Researcher: The target is the head-tail adaptor protein from Bradyrhizobium: MSAKVRRVATVNSGRGLRWPSKQPAEVLDFAIDWTARLEGDAIASSAFVVPPGVTAASSSRSARETVVWLAGGVDRGSYLVVNRITTTAGREMRQAVRIRIRARSRQ

The starting antibody Fv is: VH: QVQLVQSGAEVKKPGSSVKVSCKASGGTYRTLPSHWVRQAPGQGLEWMGIIYFKIGKTYYNQRFKGRVTITADESTSTAYMELSSLRSEDTAVYYCARMFLDEDTDNITYVWGQGTLVTVSS VL: DIVMTQTPLSLSVTPGQPASISCRSSQSLLTDAGANLLHWYLQKPGQSPQLLIYEASNRASGVPDRFSGSGSGTDFTLKISRVEAEDVGVYYCMQQRGDKYTFGQGTKLEIK

Predicted starting complex, target first:
């Protein structure tokens, strides 16, 4: 397995989940950890739905995590990405995650 | 390889209960949700319920409402199915079916026990 | 309940010839994630059922490539490209999308 950069969705002040921001030109991997919601189940399949302006370059899943490689987005934009999964026990679940696009200033 | 071994055949009287065990052995795989299925003589397969080993949460086929209890002992890798208030139409082979995940390969295997014949007769 | 209907219920095939079994569900088995929650099992004489195909089209580990599954939504097909003697038994489709899981009636495959 290649080295994995861990940009995992976290709770956003009672507003659901968010990822760390990305710069407009970056193409980065972002993860959702489903473990708590799976309750001992596992992910069988996964699809990401992205809004206009951001693209899903690729995606993957493990037993407990889903990953999407996101590209694009406009500086200061905010995008809601939805992950839809089916579990091995046949449950159908969704999770929305927010990502903000920010040009990074160097210090 | 993972194998499932069930408890032996049983003969029961109407109105009694039966508890069938299903133990996993061999291999070191993560145990995924497991379910129980039965097959009456000359008939097809009928799903009874499912258990999530880690949290012990269960869901049952409503046809068995109140009569079936599925439990698990994760420390011994054993699932149990208990059927109460037995009737002659409960005569069947009872199977456990358990899923296993290899986290390195994402391969999912579905293993069935050998079956346990439960005969309900007066 | 989601009703699963298999056709044919019985099939007699000359060795080396293809076989095809149909399974139809009363409701769509396609999830929002793009999975079809439809599985195929084989029960050989005197044995427990074994998984052949999961999620409509994926062969289970150790299943020969002469077995294939196709279909989406409500209509599904299991195909055996060249039937061998070891393929005899009863084939079941099973849905995993409803509140309770249900099996088709079974298709008995025999060698002619």
């Amino acid at each position: 397995m290649s080295a994995k950069v861990r940009r995992v969705a976290t709770v956003n002040s009672g507003r659901g989940l968010r990822w760390p921001s990305k710069q407009p030109a970056e193409v980065l991997d972002f993860a959702i950890d489903w473990t708590a919601r799976l309750e001992g189940d596992a992910i069988a399949s996964s699809a990401f739905v992205v809004p206009p302006g951001v693209t899903a370059a690729s995606s993957s899943r493990s037993a407990r995590e889903t990953v999407v490689w996101l590209a694009g987005g406009v500086d200061r934009g905010s995008y809601l990405v939805v992950n839809r999964i089916t579990t091995t026990a046949g449950r159908e679940m969704r999770q929305a995650v927010r990502i903000r696009i920010r040009a990074r200033s160097r210090q | 390889q993972v194998q499932l071994v069930q408890s032996g055949a049983e003969v029961k009287k109407p109105g009694s209960s039966v508890k069938v065990s299903c133990k996993a052995s061999g291999g070191t795989y993560r145990t995924l949700p497991s379910h129980w299925v039965r097959q009456a003589p000359g008939q097809g397969l009928e799903w009874m319920g499912i258990i999530y080993f880690k949290i012990g949460k269960t869901y049952y086929n409503q046809r068995f409402k109140g009569r079936v209890t599925i439990t698990a002992d994760e420390s011994t890798s054993t699932a149990y199915m208990e059927l109460s208030s037995l009737r002659s139409e409960d005569t069947a082979v009872y199977y456990c079916a358990r899923m296993f995940l290899d986290e390195d390969t994402d391969n999912i295997t579905y293993v069935w026990g050998q079956g346990t014949l439960v005969t309900v007769s007066s | 309940d989601i009703v699963m209907t298999q056709t044919p219920l019985s099939l007699s095939v000359t060795p080396g010839q293809p076989a095809s079994i149909s399974c139809r569900s009363s409701q769509s088995l396609l999830t929002d994630a793009g999975a079809n929650l439809l599985h195929w099992y084989l029960q050989k004489p005197g044995q427990s059922p074994q998984l052949l195909i999961y999620e409509a089209s994926n062969r289970a580990s150790g299943v020969p490539d002469r077995f294939s599954g196709s279909g989406s939504g409500t209509d599904f097909t299991l195909k055996i490209s060249r039937v061998e003697a070891e393929d005899v038994g009863v084939y079941y489709c099973m849905q995993q999308r409803g509140d309770k899981y249900t099996f088709g009636q079974g298709t008995k495959l025999e060698i002619k």

Modeller: All structures and binding outcomes discussed here are computed, not measured.

Researcher: With each chain numbered sequentially, how does light-chain Asp32Phe alter the interaction?

Modeller: The predicted interaction is diminished. In CDR-L1, the aspartate lies against target Arg84 and forms a salt bridge with Arg94, though it is also near the negative Glu92. Phenylalanine cannot keep that bridge, but the variant has no reliable bound structure, so the cause is uncertain.

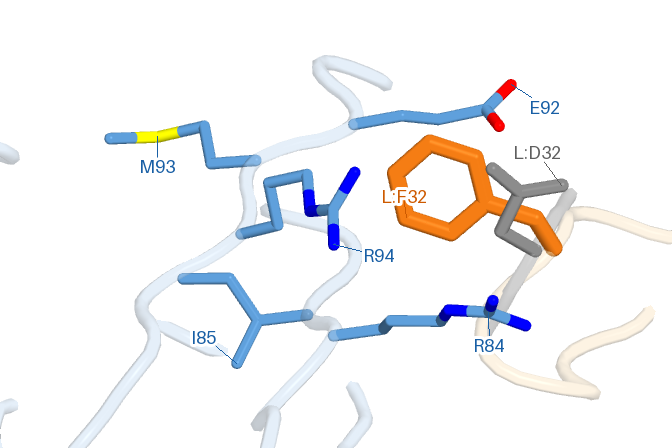
Light-chain Asp32Phe near target Arg84, Glu92 and Arg94, with the old side chain gray, the new one orange and target residues blue. Dashes in these pictures mark polar contacts in a single prediction; the description keeps to bonds found in a majority of the models.

Researcher: Is binding stronger or weaker with heavy-chain Glu103Trp?

Modeller: Weaker, by prediction. This CDR-H3 glutamate pairs with target Arg64. The variant cannot be placed with confidence, but trading a complementary charge for a bulky neutral ring plausibly accounts for the loss.

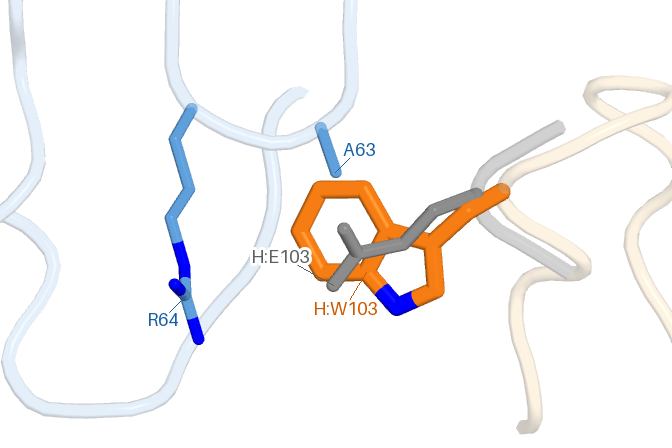
Heavy-chain Glu103Trp beside target Ala63 and Arg64.

Researcher: Is light-chain Leu37Tyr a good or bad idea for binding?

Modeller: A bad idea; predicted binding drops. The CDR-L1 leucine rests on target Thr86 and Gly90. No dependable arrangement emerges with tyrosine, which may be too large for a spot so near the target's backbone.

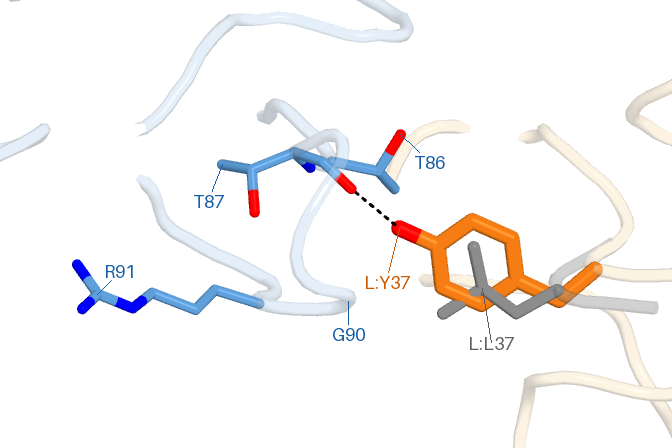
Light-chain Leu37Tyr beside target Thr86 and Gly90.

Researcher: What does heavy-chain Tyr52Glu do to the interaction?

Modeller: It leaves predicted binding about the same. The CDR-H2 tyrosine contacts target Asp41, Ala89 and Arg91. Glutamate still touches Ala89 and gains a salt bridge to Arg91, but puts negative charge beside Asp41. Contacts also disappear between heavy-chain Pro33 and target Asp41, heavy-chain Ile55 and target Glu39, and light-chain Ala35 and target Thr86. Gains and losses seem to cancel, and the starting design stays.

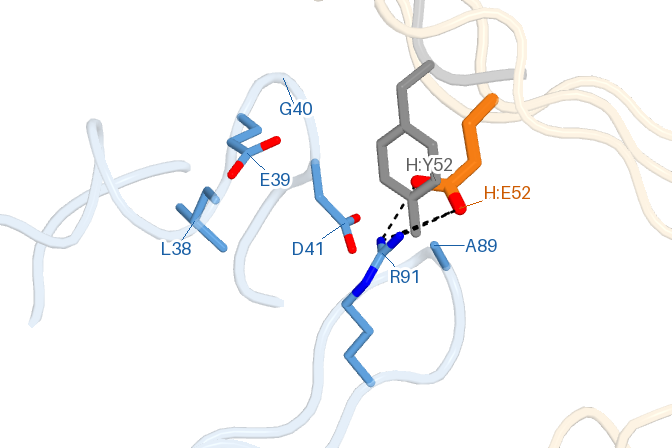
Heavy-chain Tyr52Glu among target Asp41, Ala89 and Arg91.

Researcher: Stronger or weaker with light-chain Asp32Ile?

Modeller: Stronger in the prediction, making this the best design so far. Isoleucine gives up the bridge to target Arg94 but stays against Arg84, and it now lies along Glu92, making a hydrogen bond to it through its own backbone. Light-chain Ala35 loses contact with target Thr86. Relief of charge repulsion may help, but phenylalanine removes the charge too, so isoleucine's smaller, branched shape probably matters.

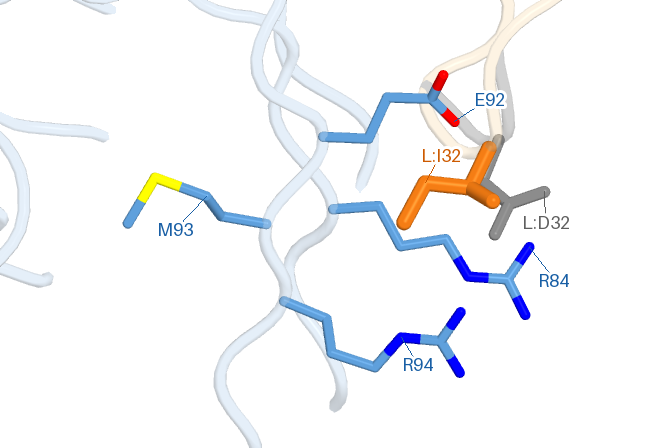
Light-chain Asp32Ile with target Arg84, Glu92 and Arg94.

Researcher: Building on that, is light-chain Ile32Tyr a good or bad idea?

Modeller: A bad one; predicted binding falls sharply. Isoleucine's fit against target Arg84 and Glu92 gives way to a complex too uncertain to interpret. Together with the phenylalanine trial, this suggests that aromatic rings fit poorly here.

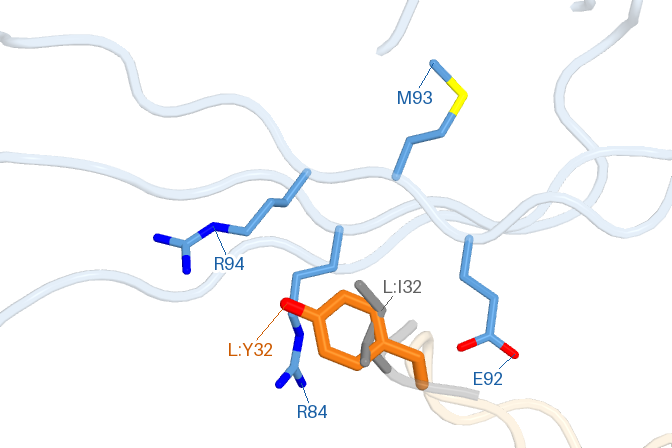
Light-chain Ile32Tyr near target Arg84, Glu92 and Met93.

Researcher: How does heavy-chain Leu32Ile affect the interaction?

Modeller: It is predicted to be greatly diminished. This CDR-H1 leucine sits against Asp41 and Ala42 in a target loop, and the variant has no trustworthy placement. The two side chains are equal in size, so branching nearer the backbone may disturb the fit, though no contacts are available to confirm that.

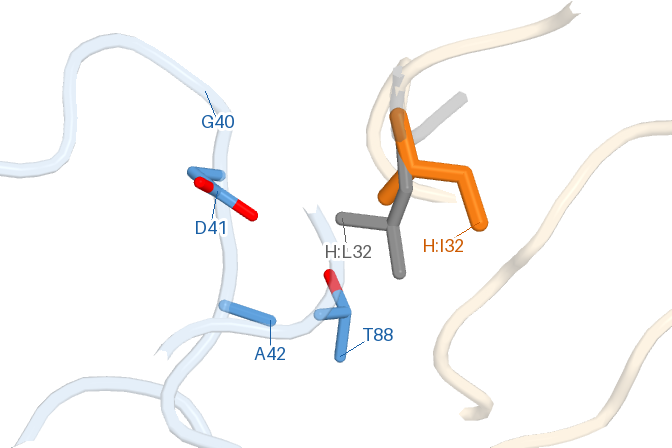
Heavy-chain Leu32Ile beside target Asp41 and Ala42.

Researcher: Which describes heavy-chain Met99Val, stronger or weaker?

Modeller: Stronger, as modelled, so it joins light-chain Ile32 in the best design so far. The CDR-H3 methionine touches target Thr88, whereas valine makes no lasting target contact. Heavy-chain Tyr52 also loses its contact with target Asp41. These changes do not explain the gain; the shorter side chain might support the loop better from within.

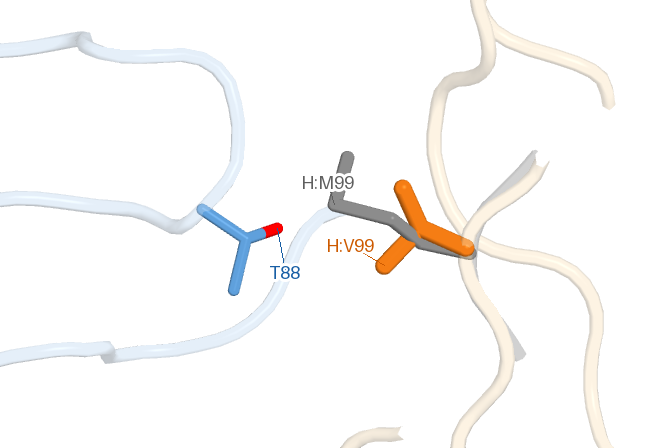
Heavy-chain Met99Val near target Thr88.

Researcher: With that valine in place, is light-chain Ile32Tyr good or bad for binding?

Modeller: Bad; computed binding drops. Here tyrosine keeps the backbone hydrogen bond to target Glu92 but loses isoleucine's close fit against Arg84 and Glu92. Neighbouring light-chain Thr31 also stops nestling against target Thr86. The backbone bond is apparently insufficient without the side-chain fit, and isoleucine stays.

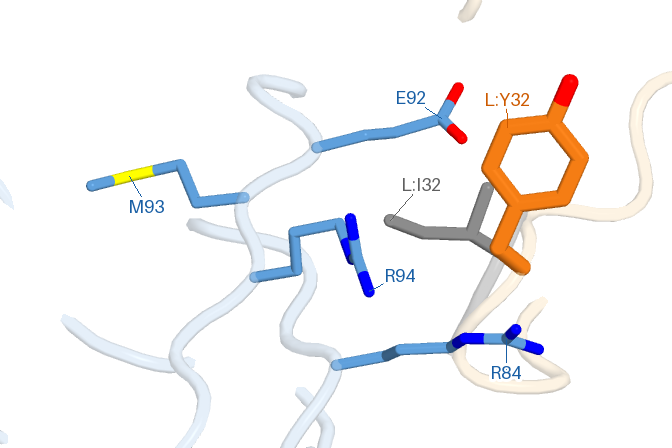
Light-chain Ile32Tyr with target Arg84, Glu92 and Arg94.

Researcher: How does light-chain Thr31Ala/Ala33Val change the interaction?

Modeller: The modelled interaction weakens. Thr31 touches target Thr86 and Glu92 and hydrogen-bonds to Thr86; alanine retains only the Glu92 contact. Valine at position 33 keeps contact with target Arg84 and Ile85 and adds Ser45, Ser46 and Thr86, while light-chain Leu37 comes away from target Thr86 and Gly90. Either the missing hydroxyl or the added bulk could be responsible, since the mutations come together.

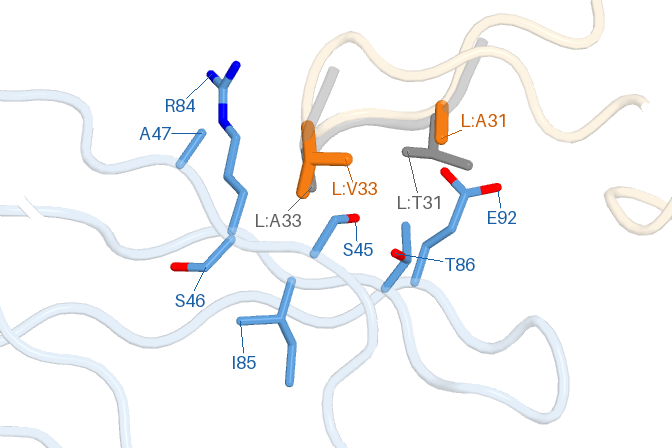
Light-chain Thr31Ala/Ala33Val among target Ser45, Ser46, Arg84, Ile85, Thr86 and Glu92.

Researcher: Does heavy-chain Ile55Val/light-chain Tyr101Met bind more strongly or more weakly?

Modeller: More strongly, by prediction, and both mutations are carried forward. In CDR-H2, valine preserves isoleucine's contact with target Glu39. In CDR-L3, methionine gives up tyrosine's hydrogen bond to the target Ala89 backbone and finds no consistent partner on the target.

Elsewhere, heavy-chain Tyr52 and Tyr59 gain hydrogen bonds to target Arg91, and light-chain Ala33 exchanges target Arg84 for Ser46. Heavy-chain Ile50 loses contact with target Ala89, as does light-chain Gln96 with target Gly90. Better bonding around Arg91 may outweigh the losses, but neither mutation can be credited alone.

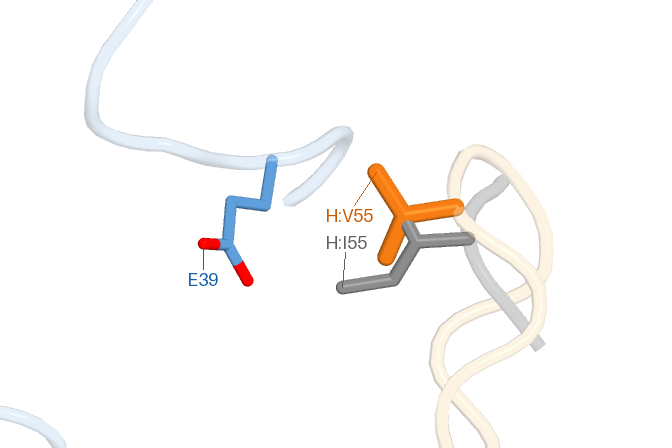
Heavy-chain Ile55Val beside target Glu39.

Researcher: Light-chain Ala35Tyr/Gly98Trp: good idea or bad?

Modeller: Bad; expected binding drops steeply. Ala35 in CDR-L1 only grazes target Ser45, and tyrosine makes fuller contact. In CDR-L3, tryptophan keeps glycine's backbone hydrogen bond with target Gly90 and adds a hydrogen bond to Glu92. Heavy-chain Arg30 moves away from the like-charged target Arg64, but heavy-chain Ile108 loses target Thr88. These mostly favorable changes do not explain so large a decline, although the bulky rings might strain the loops.

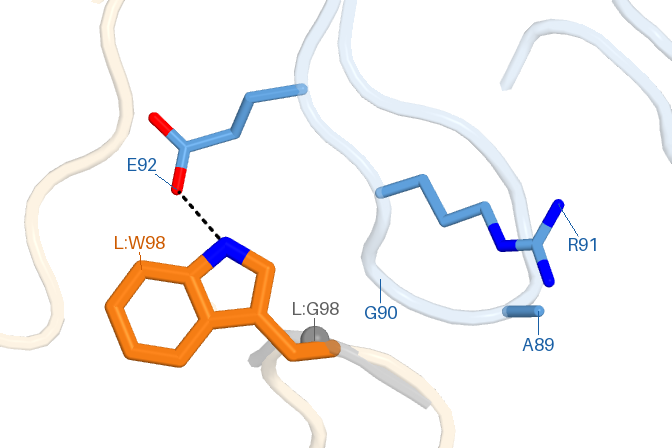
Light-chain Gly98Trp near target Gly90 and Glu92.

Researcher: What is the effect of light-chain Thr31Asn on the interaction?

Modeller: It is much diminished in the prediction. Threonine hydrogen-bonds to target Thr86 while fitting against both Thr86 and Glu92, and asparagine yields no convincing complex. Asparagine can form hydrogen bonds too, so threonine's particular shape and reach may be what count. That agrees with the paired trial containing alanine here.

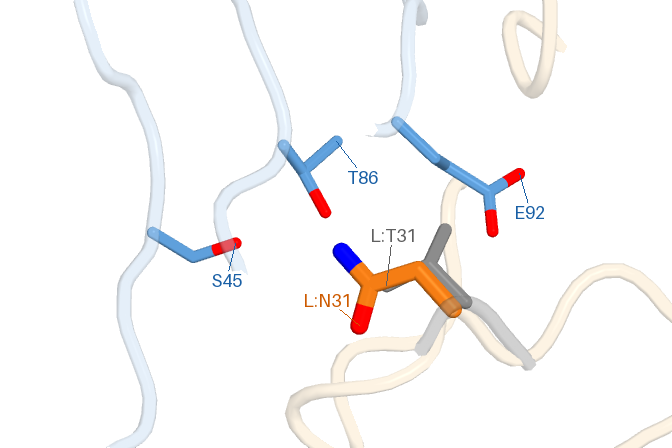
Light-chain Thr31Asn, overlaid on the earlier design's pose, with target Ser45, Thr86 and Glu92.

Researcher: Is heavy-chain Leu32Lys/Asp106Gln stronger or weaker?

Modeller: Far weaker, as computed. Leucine covers target Asp41 and Ala42, while lysine merely brushes Ala42 and forms no salt bridge with Asp41. In CDR-H3, glutamine trades aspartate's contacts with target Ser62 and Ala63 for hydrogen bonds to Arg61. Heavy-chain Tyr52 gains contact with target Asp41 and Ala89, heavy-chain Val99 reaches target Thr88, and heavy-chain Arg30 leaves target Arg64. Given the isoleucine result, losing the leucine is a plausible cause, but this trial does not isolate it.

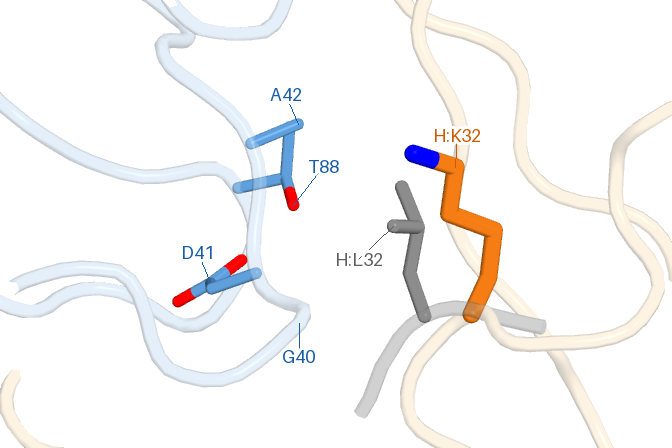
Heavy-chain Leu32Lys beside target Asp41 and Ala42.

Researcher: Is heavy-chain Lys54Tyr/Leu101Ile a good or bad idea?

Modeller: A bad idea, with a large fall in predicted binding. In CDR-H2, tyrosine keeps lysine's contact with target Gly40 and adds Glu39. In CDR-H3, isoleucine touches target Ala63 just as leucine does. Heavy-chain Tyr52 and Val99 gain the same contacts as in the previous trial, but heavy-chain Glu103 loses its salt bridge to target Arg64, and light-chain Ala33 loses target Ser46. The broken bridge may matter most, though either mutation could be behind it.

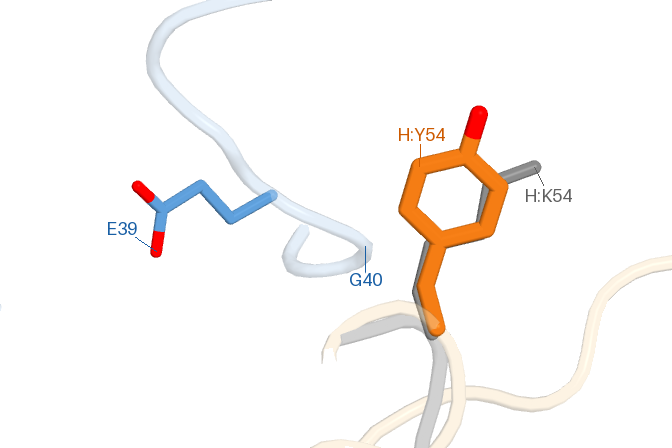
Heavy-chain Lys54Tyr beside target Glu39 and Gly40.

Researcher: Which design is best overall?

Modeller: The one carrying heavy-chain Ile55Val/Met99Val and light-chain Asp32Ile/Tyr101Met. It is predicted to bind far better than the start, with a confidently modelled interface. Its sequence is: VH: QVQLVQSGAEVKKPGSSVKVSCKASGGTYRTLPSHWVRQAPGQGLEWMGIIYFKVGKTYYNQRFKGRVTITADESTSTAYMELSSLRSEDTAVYYCARVFLDEDTDNITYVWGQGTLVTVSS VL: DIVMTQTPLSLSVTPGQPASISCRSSQSLLTIAGANLLHWYLQKPGQSPQLLIYEASNRASGVPDRFSGSGSGTDFTLKISRVEAEDVGVYYCMQQRGDKMTFGQGTKLEIK

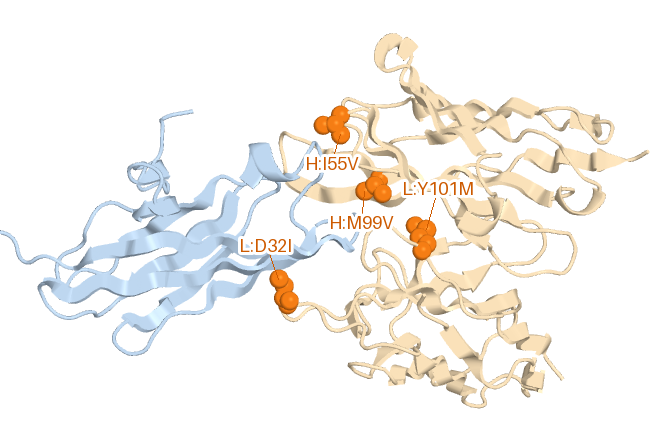
The whole final complex, with the target pale blue, the binder pale orange and side chains that differ from the start as orange spheres.

Researcher: What does this target want from a binder?

Modeller: Along the target strands bearing Arg84, Thr86 and Glu92, the predictions favor compact light-chain side chains: threonine at 31 for its hydrogen bond, and aliphatic isoleucine at 32 and leucine at 37. Light-chain Gln96, Gly98 and Asp99 hydrogen-bond to the target backbone from Thr88 to Gly90.

Opposite charges meet around that patch. Light-chain Arg97 and Asp99 pair with target Glu92 and Arg91, and heavy-chain Lys57 and Glu103 with target Glu39 and Arg64, although of these binder residues only Glu103 is varied. The favored heavy chain also has leucine at 32 against target Asp41 and Ala42, tyrosines at 52 and 59 bonding to target Arg91, and valine at 99. Heavy-chain Val55 and light-chain Met101 are supported only as a pair.

The predictions argue against aromatic rings at light-chain 32 and 37, or at 35 and 98 together, and against replacing light-chain Thr31, heavy-chain Leu32 or heavy-chain Glu103. They favor preserving close fit and charge pairing over adding bulk to reach more of the target.